# Nanobody mutations against a DUF2726 domain-containing protein

The target is a DUF2726 domain-containing protein from Gammaproteobacteria.

Target sequence: MYKKIEFLNKNQIETVNIIRSEVQDRYWILNKIRLSEFLYSVKEYGTPEFYDDFKRINQITLPCVIFDTHENTLTAAIFFESEPAAEEVLKGAGVTYIMINQTKDALTHPELLRFYRE

Starting nanobody, numbered sequentially along the chain: QVQLVESGGGLVQPGGSLRLSCAASGFTISDYYMTWVRQAPGKGPEWIATIFTLGQLMYADSTKGRFTISRDNAKNTLYLQMTSLKPEDTALYYCARRNRRSADLLDVAYRGPGTQVTVSS

The predicted pose of the binder on its target:
């Protein structure tokens, strides 16, 4: 037997709705996507270093992403709580790390505002 | 010439309601983020609410559930509906056209002179 659970809390839904309404058309806003959907280790396949990299990215779920449909790539990830291990991986991959503490950050966060319509 | 003119303030009893209006000229309000700000005597300005260009709404925690921002694009007018008013809501209320791409909630390009709201017995 299974029951439905809440996917996002109310403040997160409000925040994501604002972001979706304000971003340029080229961007998709997606939720709860595993980081291994976007990144792959540059290490030699079959080495311990490769499997460590794969395990690391496969254990990270991005709460909210900005996906660039023109480049077909992940361009930014939005977190609702501090995730230092994810931040380190994302910065190393050239993906912008955006921390949203409260809904009003959707109006003021400088790295997020770059994606909004002019 | 950009101009914002607020109206609808006044004296009201605790628990009462008021609707503030902000008539805009020289620009189309639906093209900009429009904001209400208040400033109580002896305090700094306080951000109250913003309406985004596509109509999404955002509210300060202090007034959420009691205040409603809206606009009438045909009249080029912004509104703030205030209910369940308290003495601590006493302030000068002004509307503003917000600078986009600003990290500061209070960074506004233009503001009106404001309308006084006084909540007292």
């Amino acid at each position: 037997m299974y029951k439905k659970i809440e996917f996002l809390n109310k403040n997160q839904i409000e925040t994501v709705n604002i972001i979706r309404s304000e971003v340029q058309d080229r961007y998709w806003i997606l939720n709860k996507i595993r980081l291994s959907e976007f990144l792959y280790s540059v290490k030699e396949y079959g080495t311990p270093e490769f499997y460590d990299d794969f395990k690391r990215i496969n254990q990270i779920t991005l709460p909210c992403v900005i996906f660039d449909t023109h480049e077909n790539t992940l361009t930014a990830a939005i977190f609702f709580e501090s995730e230092p291990a994810a931040e380190e991986v994302l910065k190393g991959a050239g993906v912008t790390y955006i921390m949203i503490n409260q809904t009003k950050d959707a109006l003021t966060h400088p790295e997020l505002l770059r994606f909004y319509r002019e | 010439q950009v101009q914002l003119v607020e109206s609808g303030g006044g004296l009201v009893q605790p628990g009462g309601s008021l609707r503030l209006s902000c008539a805009a000229s020289g620009f189309t309000i639906s093209d900009y983020y429009m904001t209400w700000v208040r400033q109580a005597p002896g305090k700094g300005p306080e951000w109250i609410a913003t309406i985004f260009t596509l109509g999404q709404l955002m509210y300060a925690d202090s007034t959420k559930g009691r205040f409603t921002i809206s606009r009438d694009n045909a009249k080029n007018t912004l509104y703030l509906q205030m209910t369940s008013l308290k003495p601590e809501d006493t302030a000068l209320y002004y509307c503003a056209r917000r600078n986009r791409r600003s990290a500061d909630l209070l960074d506004v390009a233009y503001r009106g002179p404001g309308t006084q709201v006084t909540v007292s017995s």

All structures and binding outcomes here are computed predictions, with no measured affinities behind them.

## p.Leu54Thr

What happens when threonine replaces Leu54 in the binder's CDR2 loop?

The mutation is predicted to impair binding, so the starting design remains the incumbent, the best so far. Leucine rests against target Ser21. The shorter threonine may reach it less well, but this complex is modelled too uncertainly to tell.

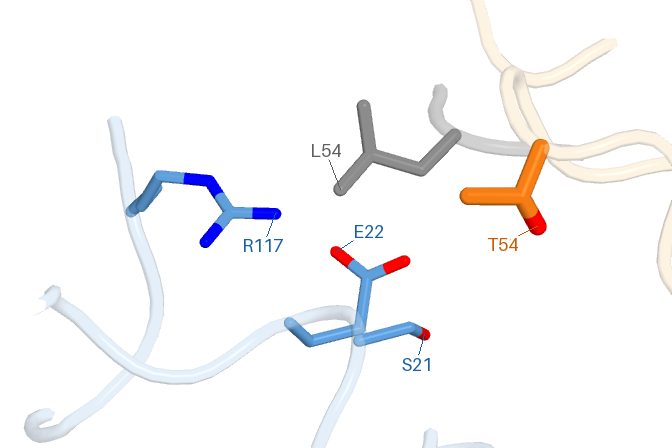
p.Leu54Thr, with the old side chain in gray, the new one in orange and target Ser21, Glu22 and Arg117 in blue. Dashes in these pictures mark polar contacts in a single prediction; the text counts only contacts that most of the models share.

## p.Ala109Lys

How does the binder fare with lysine in place of Ala109 in CDR3?

Binding is predicted to improve, and this design becomes the incumbent. Neither residue keeps a steady contact with the target, but the pose shifts. Binder Thr53 gains a hydrogen bond to target Glu22, while binder Gln56 and Met58 settle against target Leu107 and Thr108, respectively. Binder Tyr33 and Thr50 leave Leu107, and binder Trp47 leaves target Lys104. The contacts do not explain how lysine brings this about.

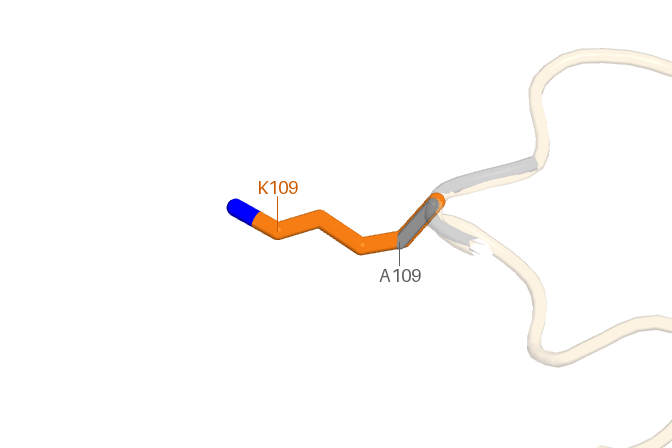
p.Ala109Lys, with the old binder laid onto the new pose and no target residue near enough to draw.

## p.Tyr33Leu

What follows from exchanging the binder's CDR1 residue Tyr33 for leucine?

The exchange is predicted to improve binding greatly and joins Lys109 in the incumbent. Leucine still lies against target Glu22 but gives up tyrosine's hydrogen bond to it, so that bond appears dispensable. Binder Thr50 regains target Leu107, and binder Phe52 picks up target Ile18 and Glu22. Meanwhile, the binder's Gln56 and Met58 lose their recently formed contacts.

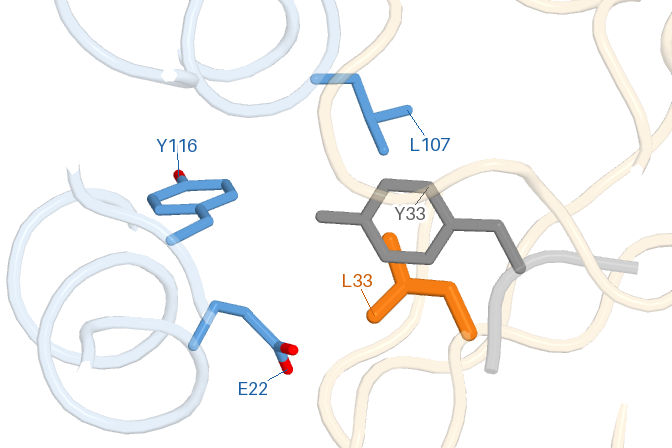
p.Tyr33Leu beside target Glu22, Leu107 and Tyr116.

## p.Phe52Asn

What does asparagine do in place of Phe52 in the binder's CDR2?

It is predicted to impair binding severely, and the incumbent stands. The phenylalanine ring touches target Ile18, Glu22 and Leu107. A small polar amide probably covers this partly hydrophobic surface poorly, although the variant cannot be placed reliably.

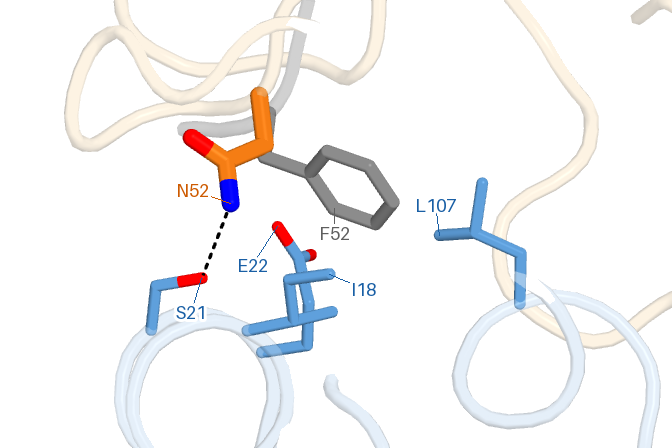
p.Phe52Asn with target Ile18, Ser21, Glu22 and Leu107.

## p.Leu33Trp

How does tryptophan compare with leucine at binder position 33?

Tryptophan is predicted to improve binding, and the incumbent now carries Trp33 and Lys109. Leucine touches only target Glu22. The indole keeps that contact, adds a hydrogen bond to the glutamate and reaches target Leu107, Leu113 and Tyr116. A broad nonpolar ring bearing an NH donor plausibly suits this mixture of acidic and hydrophobic neighbours.

The pose also shifts. Binder Leu54, Gln56 and Met58 gain target Ile18, Leu107 and Thr108, respectively. Binder Thr50 loses Leu107, and binder Phe52 loses Ile18 and Glu22.

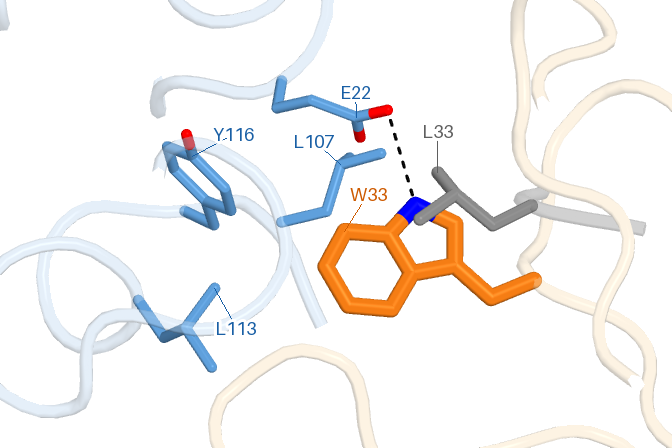
p.Leu33Trp among target Glu22, Leu107, Leu113 and Tyr116.

## p.Arg100Leu

What is the effect of changing Arg100 in the binder's CDR3 to leucine?

The change is predicted to impair binding sharply and is not kept. Arginine forms a salt bridge with target Glu22, leans on Tyr116 and hydrogen-bonds to the backbone of target Arg117 and Glu118. Leucine merely touches Glu118. Losing the polar links seems to outweigh any relief from the nearby positive charge of Arg117.

In the shifted pose, binder Phe52 regains target Ile18 and Glu22, and the backbone of binder Thr53 bonds to Glu22. The contacts that binder Leu54, Gln56 and Met58 gain with Trp33 disappear.

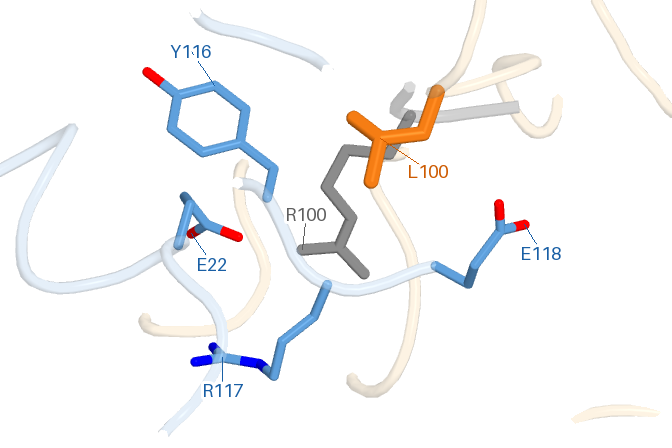
p.Arg100Leu with target Glu22, Tyr116, Arg117 and Glu118.

## p.Thr53Leu

How does the design respond to leucine at the binder's CDR2 position 53?

Predicted binding is greatly impaired, so Thr53 stays. Its hydroxyl hydrogen-bonds to target Glu22, whereas leucine can only press against that residue. Taking a polar partner from a carboxylate is a likely cost. Binder Arg101 also loses contact with target Leu113.

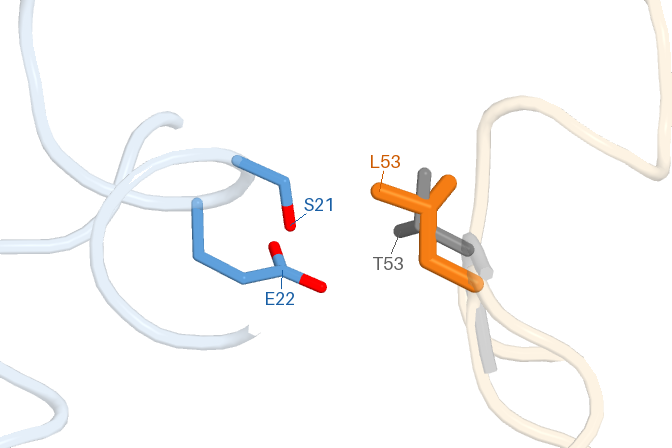
p.Thr53Leu next to target Ser21 and Glu22.

## p.Leu54Ser

What comes of putting serine at binder position 54?

Serine is predicted to impair binding, leaving the incumbent unchanged. Leucine now spans target Ile18 and Ser21, while serine holds no steady contact, probably because it is too short. A new hydrogen bond from binder Gln56 to target Glu14 does not appear to compensate.

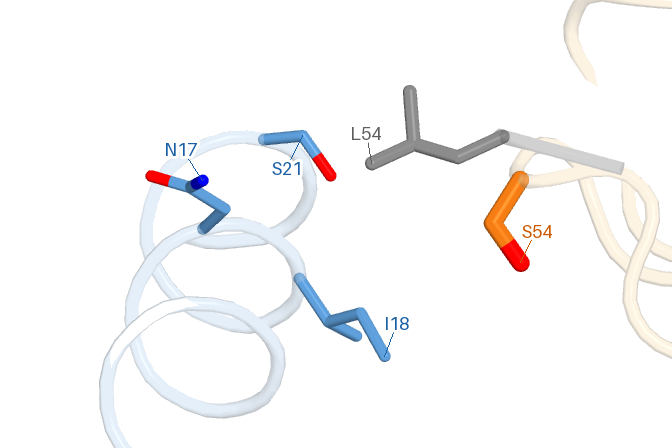
p.Leu54Ser with target Asn17, Ile18 and Ser21.

## p.Gln56Ile

What happens if Gln56 in the binder's CDR2 becomes isoleucine?

Predicted binding stays about the same, and the incumbent keeps glutamine. Both side chains lie against target Ile18 and Leu107, suggesting that the amide is not needed. Binder Met58 adds a contact with Leu107 without evident benefit.

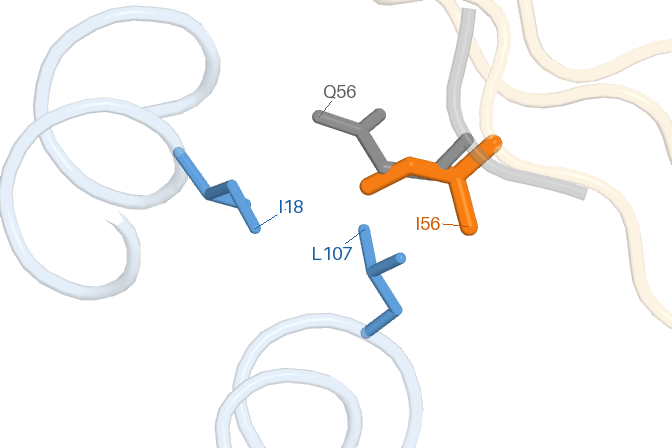
p.Gln56Ile beside target Ile18 and Leu107.

## p.Arg101Leu

How does leucine fare in place of Arg101 in the binder's CDR3?

This mutation is predicted to impair binding heavily and is set aside. Arginine touches target Leu113 and Glu118 and hydrogen-bonds to the backbone of target Tyr116. Leucine contacts Tyr116 and Glu118, but its side chain has no donor for that bond, which may explain the decline.

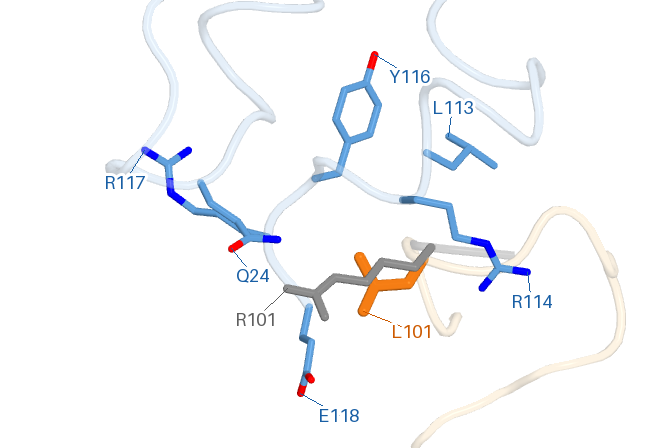
p.Arg101Leu with target Gln24, Leu113, Arg114, Tyr116, Arg117 and Glu118.

## p.Leu57Ile

What does swapping the binder's CDR2 residue Leu57 for isoleucine do?

The swap leaves predicted binding essentially unchanged and is not carried forward. Neither isomer touches the target steadily, which fits that result. Binder Met58 again picks up target Leu107.

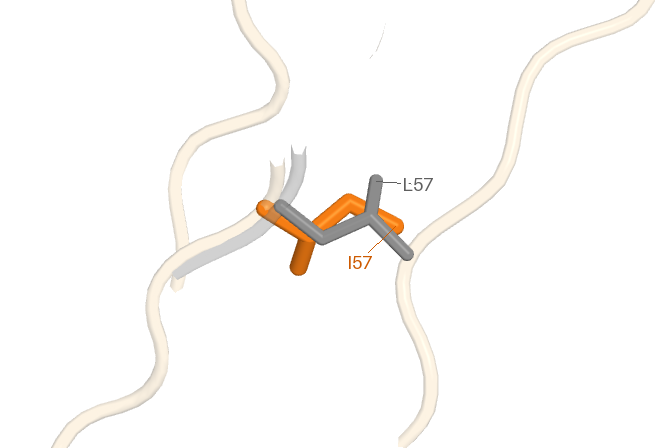
p.Leu57Ile, with no target residue close enough to draw.

## p.Arg101Ile

And what of isoleucine at binder position 101?

A large impairment of binding is predicted, so Arg101 remains. Isoleucine only grazes target Leu113 and Tyr116 and lacks arginine's bond to the backbone. The disturbance seems to spread, since binder Arg100 loses its contact with Tyr116 and its hydrogen bond to the backbone of target Glu118.

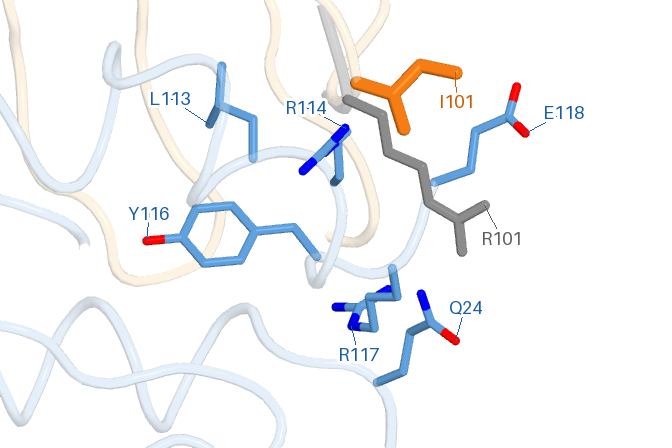
p.Arg101Ile with target Gln24, Leu113, Arg114, Tyr116, Arg117 and Glu118.

## p.Arg100Phe

What follows when phenylalanine takes the place of binder Arg100?

The mutation is predicted to impair binding severely, and the incumbent holds. No trustworthy pose emerges, so the new contacts are unknown. Like leucine, however, phenylalanine cannot reproduce arginine's salt bridge to target Glu22 or its side-chain hydrogen bonds to the target backbone.

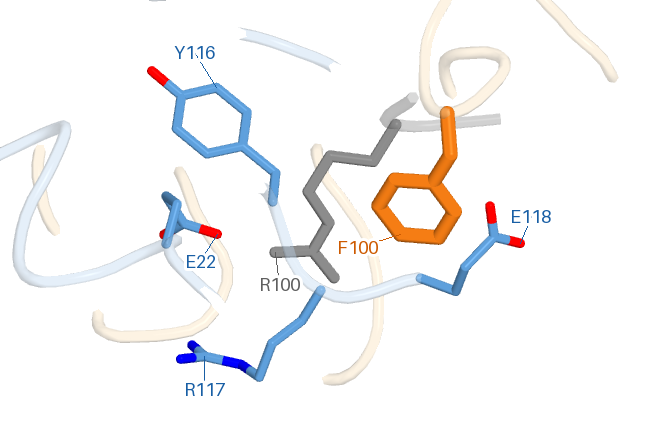
p.Arg100Phe beside target Glu22, Tyr116, Arg117 and Glu118.

## p.Phe52Lys

How does lysine compare with phenylalanine at binder position 52?

Lysine is predicted to impair binding greatly, so Phe52 stays. In the incumbent, the ring rests on target Leu107, while the variant's placement is uncertain. Together with the asparagine result, this suggests that the position needs nonpolar bulk.

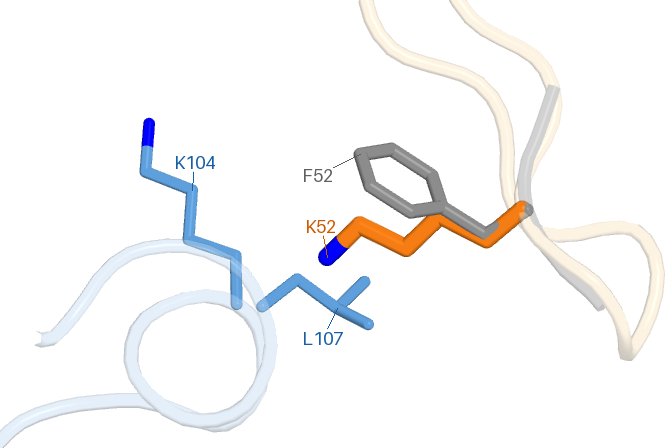
p.Phe52Lys laid onto the earlier design's pose, with target Lys104 and Leu107.

## p.Leu54Ile

What is the effect of isoleucine at binder position 54?

Binding is predicted to be impaired, and leucine is retained. Isoleucine keeps the contact with target Ile18 but loses Ser21. Since threonine and serine also fall short, leucine's shape and reach probably matter beyond its hydrophobicity.

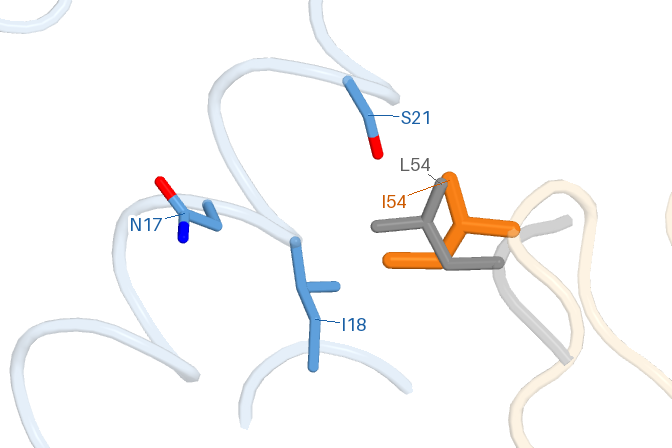
p.Leu54Ile near target Asn17, Ile18 and Ser21.

## p.Met58Ser

What happens when serine replaces Met58 in the binder's CDR2?

The replacement is predicted to impair binding sharply and is dropped. Methionine reaches target Thr108, whereas serine, presumably too short, makes no lasting contact. Across the interface, binder Arg100 loses its bond to the backbone of target Glu118, and binder Arg101 comes away from target Leu113.

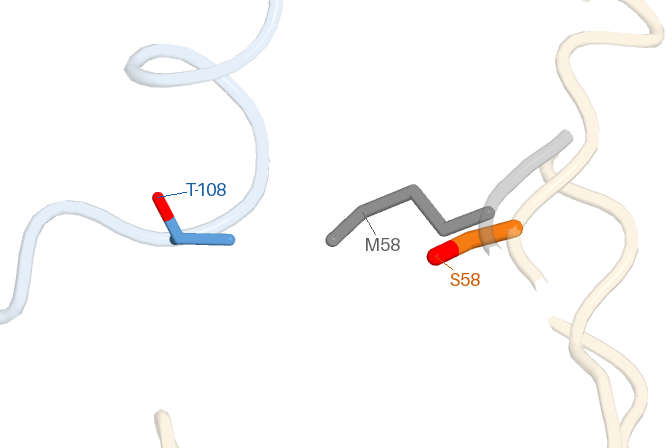
p.Met58Ser beside target Thr108.

## p.Gln56Tyr

How does the design fare with tyrosine at binder position 56?

Little change in binding is predicted, so the incumbent stays. Tyrosine preserves glutamine's contacts with target Ile18 and Leu107, and it both touches and hydrogen-bonds to target Glu14. The contacts alone do not explain why these additions bring no gain.

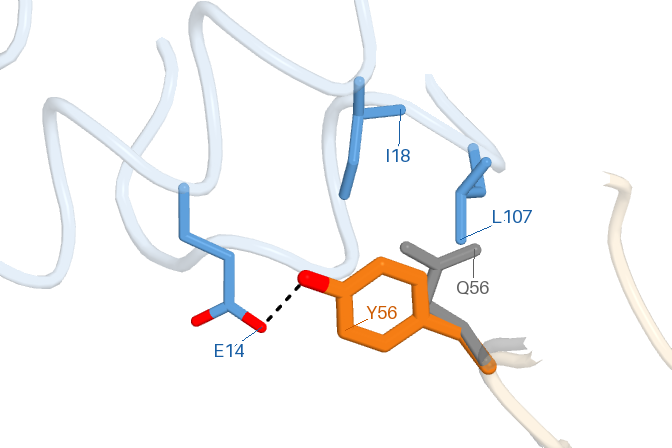
p.Gln56Tyr with target Glu14, Ile18 and Leu107.

## p.Trp33Asn

What comes of exchanging binder Trp33 for asparagine?

Asparagine is predicted to impair binding heavily, and tryptophan is kept. The small amide only brushes target Glu22, without the indole's hydrogen bond or its reach to target Leu107, Leu113 and Tyr116. Binder Thr53 loses its bond to Glu22, and binder Leu54 and Gln56 lose target Ile18 and Leu107, respectively, although binder Met58 gains Leu107. The large ring may therefore help seat CDR2 as well.

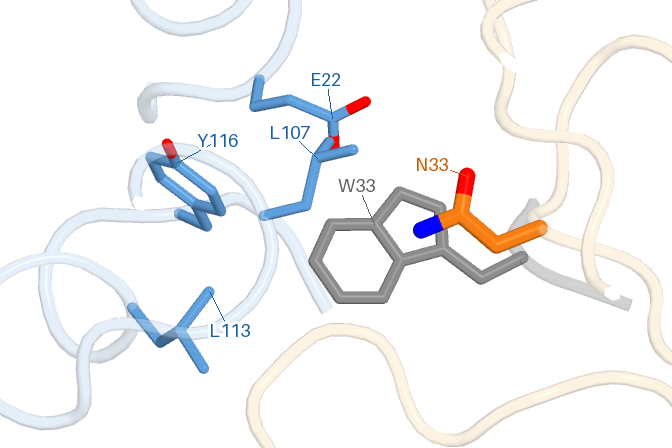
p.Trp33Asn among target Glu22, Leu107, Leu113 and Tyr116.

## p.Arg101Tyr

What does tyrosine do at binder position 101?

Predicted binding is severely impaired, leaving the incumbent in place. The modelled complex is too uncertain to assign contacts. A rigid ring may be unable to mimic the flexible, charged arginine, which lies along target Leu113 and Glu118 while bonding to the Tyr116 backbone.

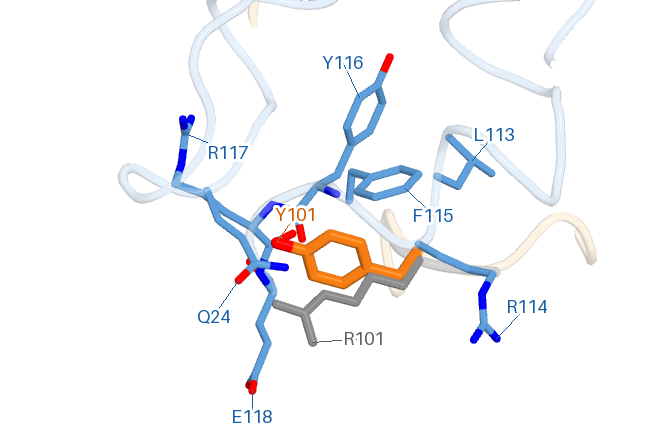
p.Arg101Tyr laid onto the earlier design's pose, with target Gln24 and Leu113 through Glu118.

## p.Tyr33Trp + p.Ala109Lys

The best design of the series differs from the start by p.Tyr33Trp + p.Ala109Lys. Together these mutations are predicted to improve binding greatly, and the interface is modelled with confidence.

Final sequence: QVQLVESGGGLVQPGGSLRLSCAASGFTISDYWMTWVRQAPGKGPEWIATIFTLGQLMYADSTKGRFTISRDNAKNTLYLQMTSLKPEDTALYYCARRNRRSADLLDVKYRGPGTQVTVSS

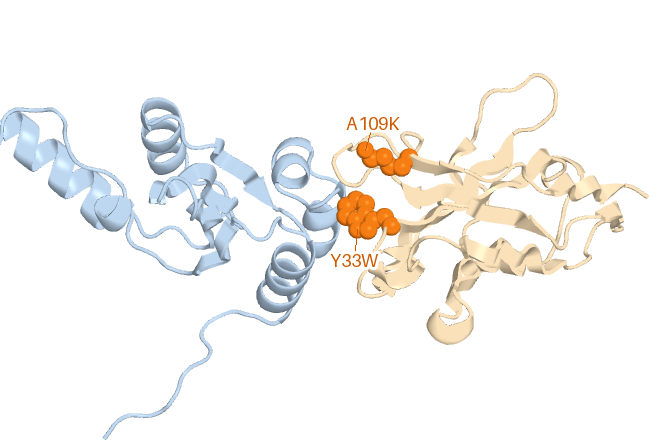
The whole final complex, with the target in pale blue, the binder in pale orange and the side chains of p.Tyr33Trp + p.Ala109Lys as orange spheres.

## What this target wants from a binder

The predictions favor surrounding target Glu22 with polar partners: hydrogen bonds from binder Trp33 and Thr53, and a salt bridge from binder Arg100. Tryptophan also covers the neighbouring hydrophobic surface. At binder positions 100 and 101, arginine is preferred over every replacement tried, apparently for its bonds to the backbone of target Tyr116 through Glu118.

In the binder's CDR2, the predictions favor nonpolar side chains of suitable reach: Phe52 against target Leu107, Leu54 across target Ile18 and Ser21, and Met58 against target Thr108. Binder positions 56 and 57 tolerate the substitutions tried, and Lys109 is favored despite having no steady target contact.

The changes to avoid, by these predictions, are aliphatic or aromatic replacements for either arginine, leucine in place of Thr53, isoleucine at 54, lysine at 52, and small polar residues at binder positions 33, 52, 54 and 58.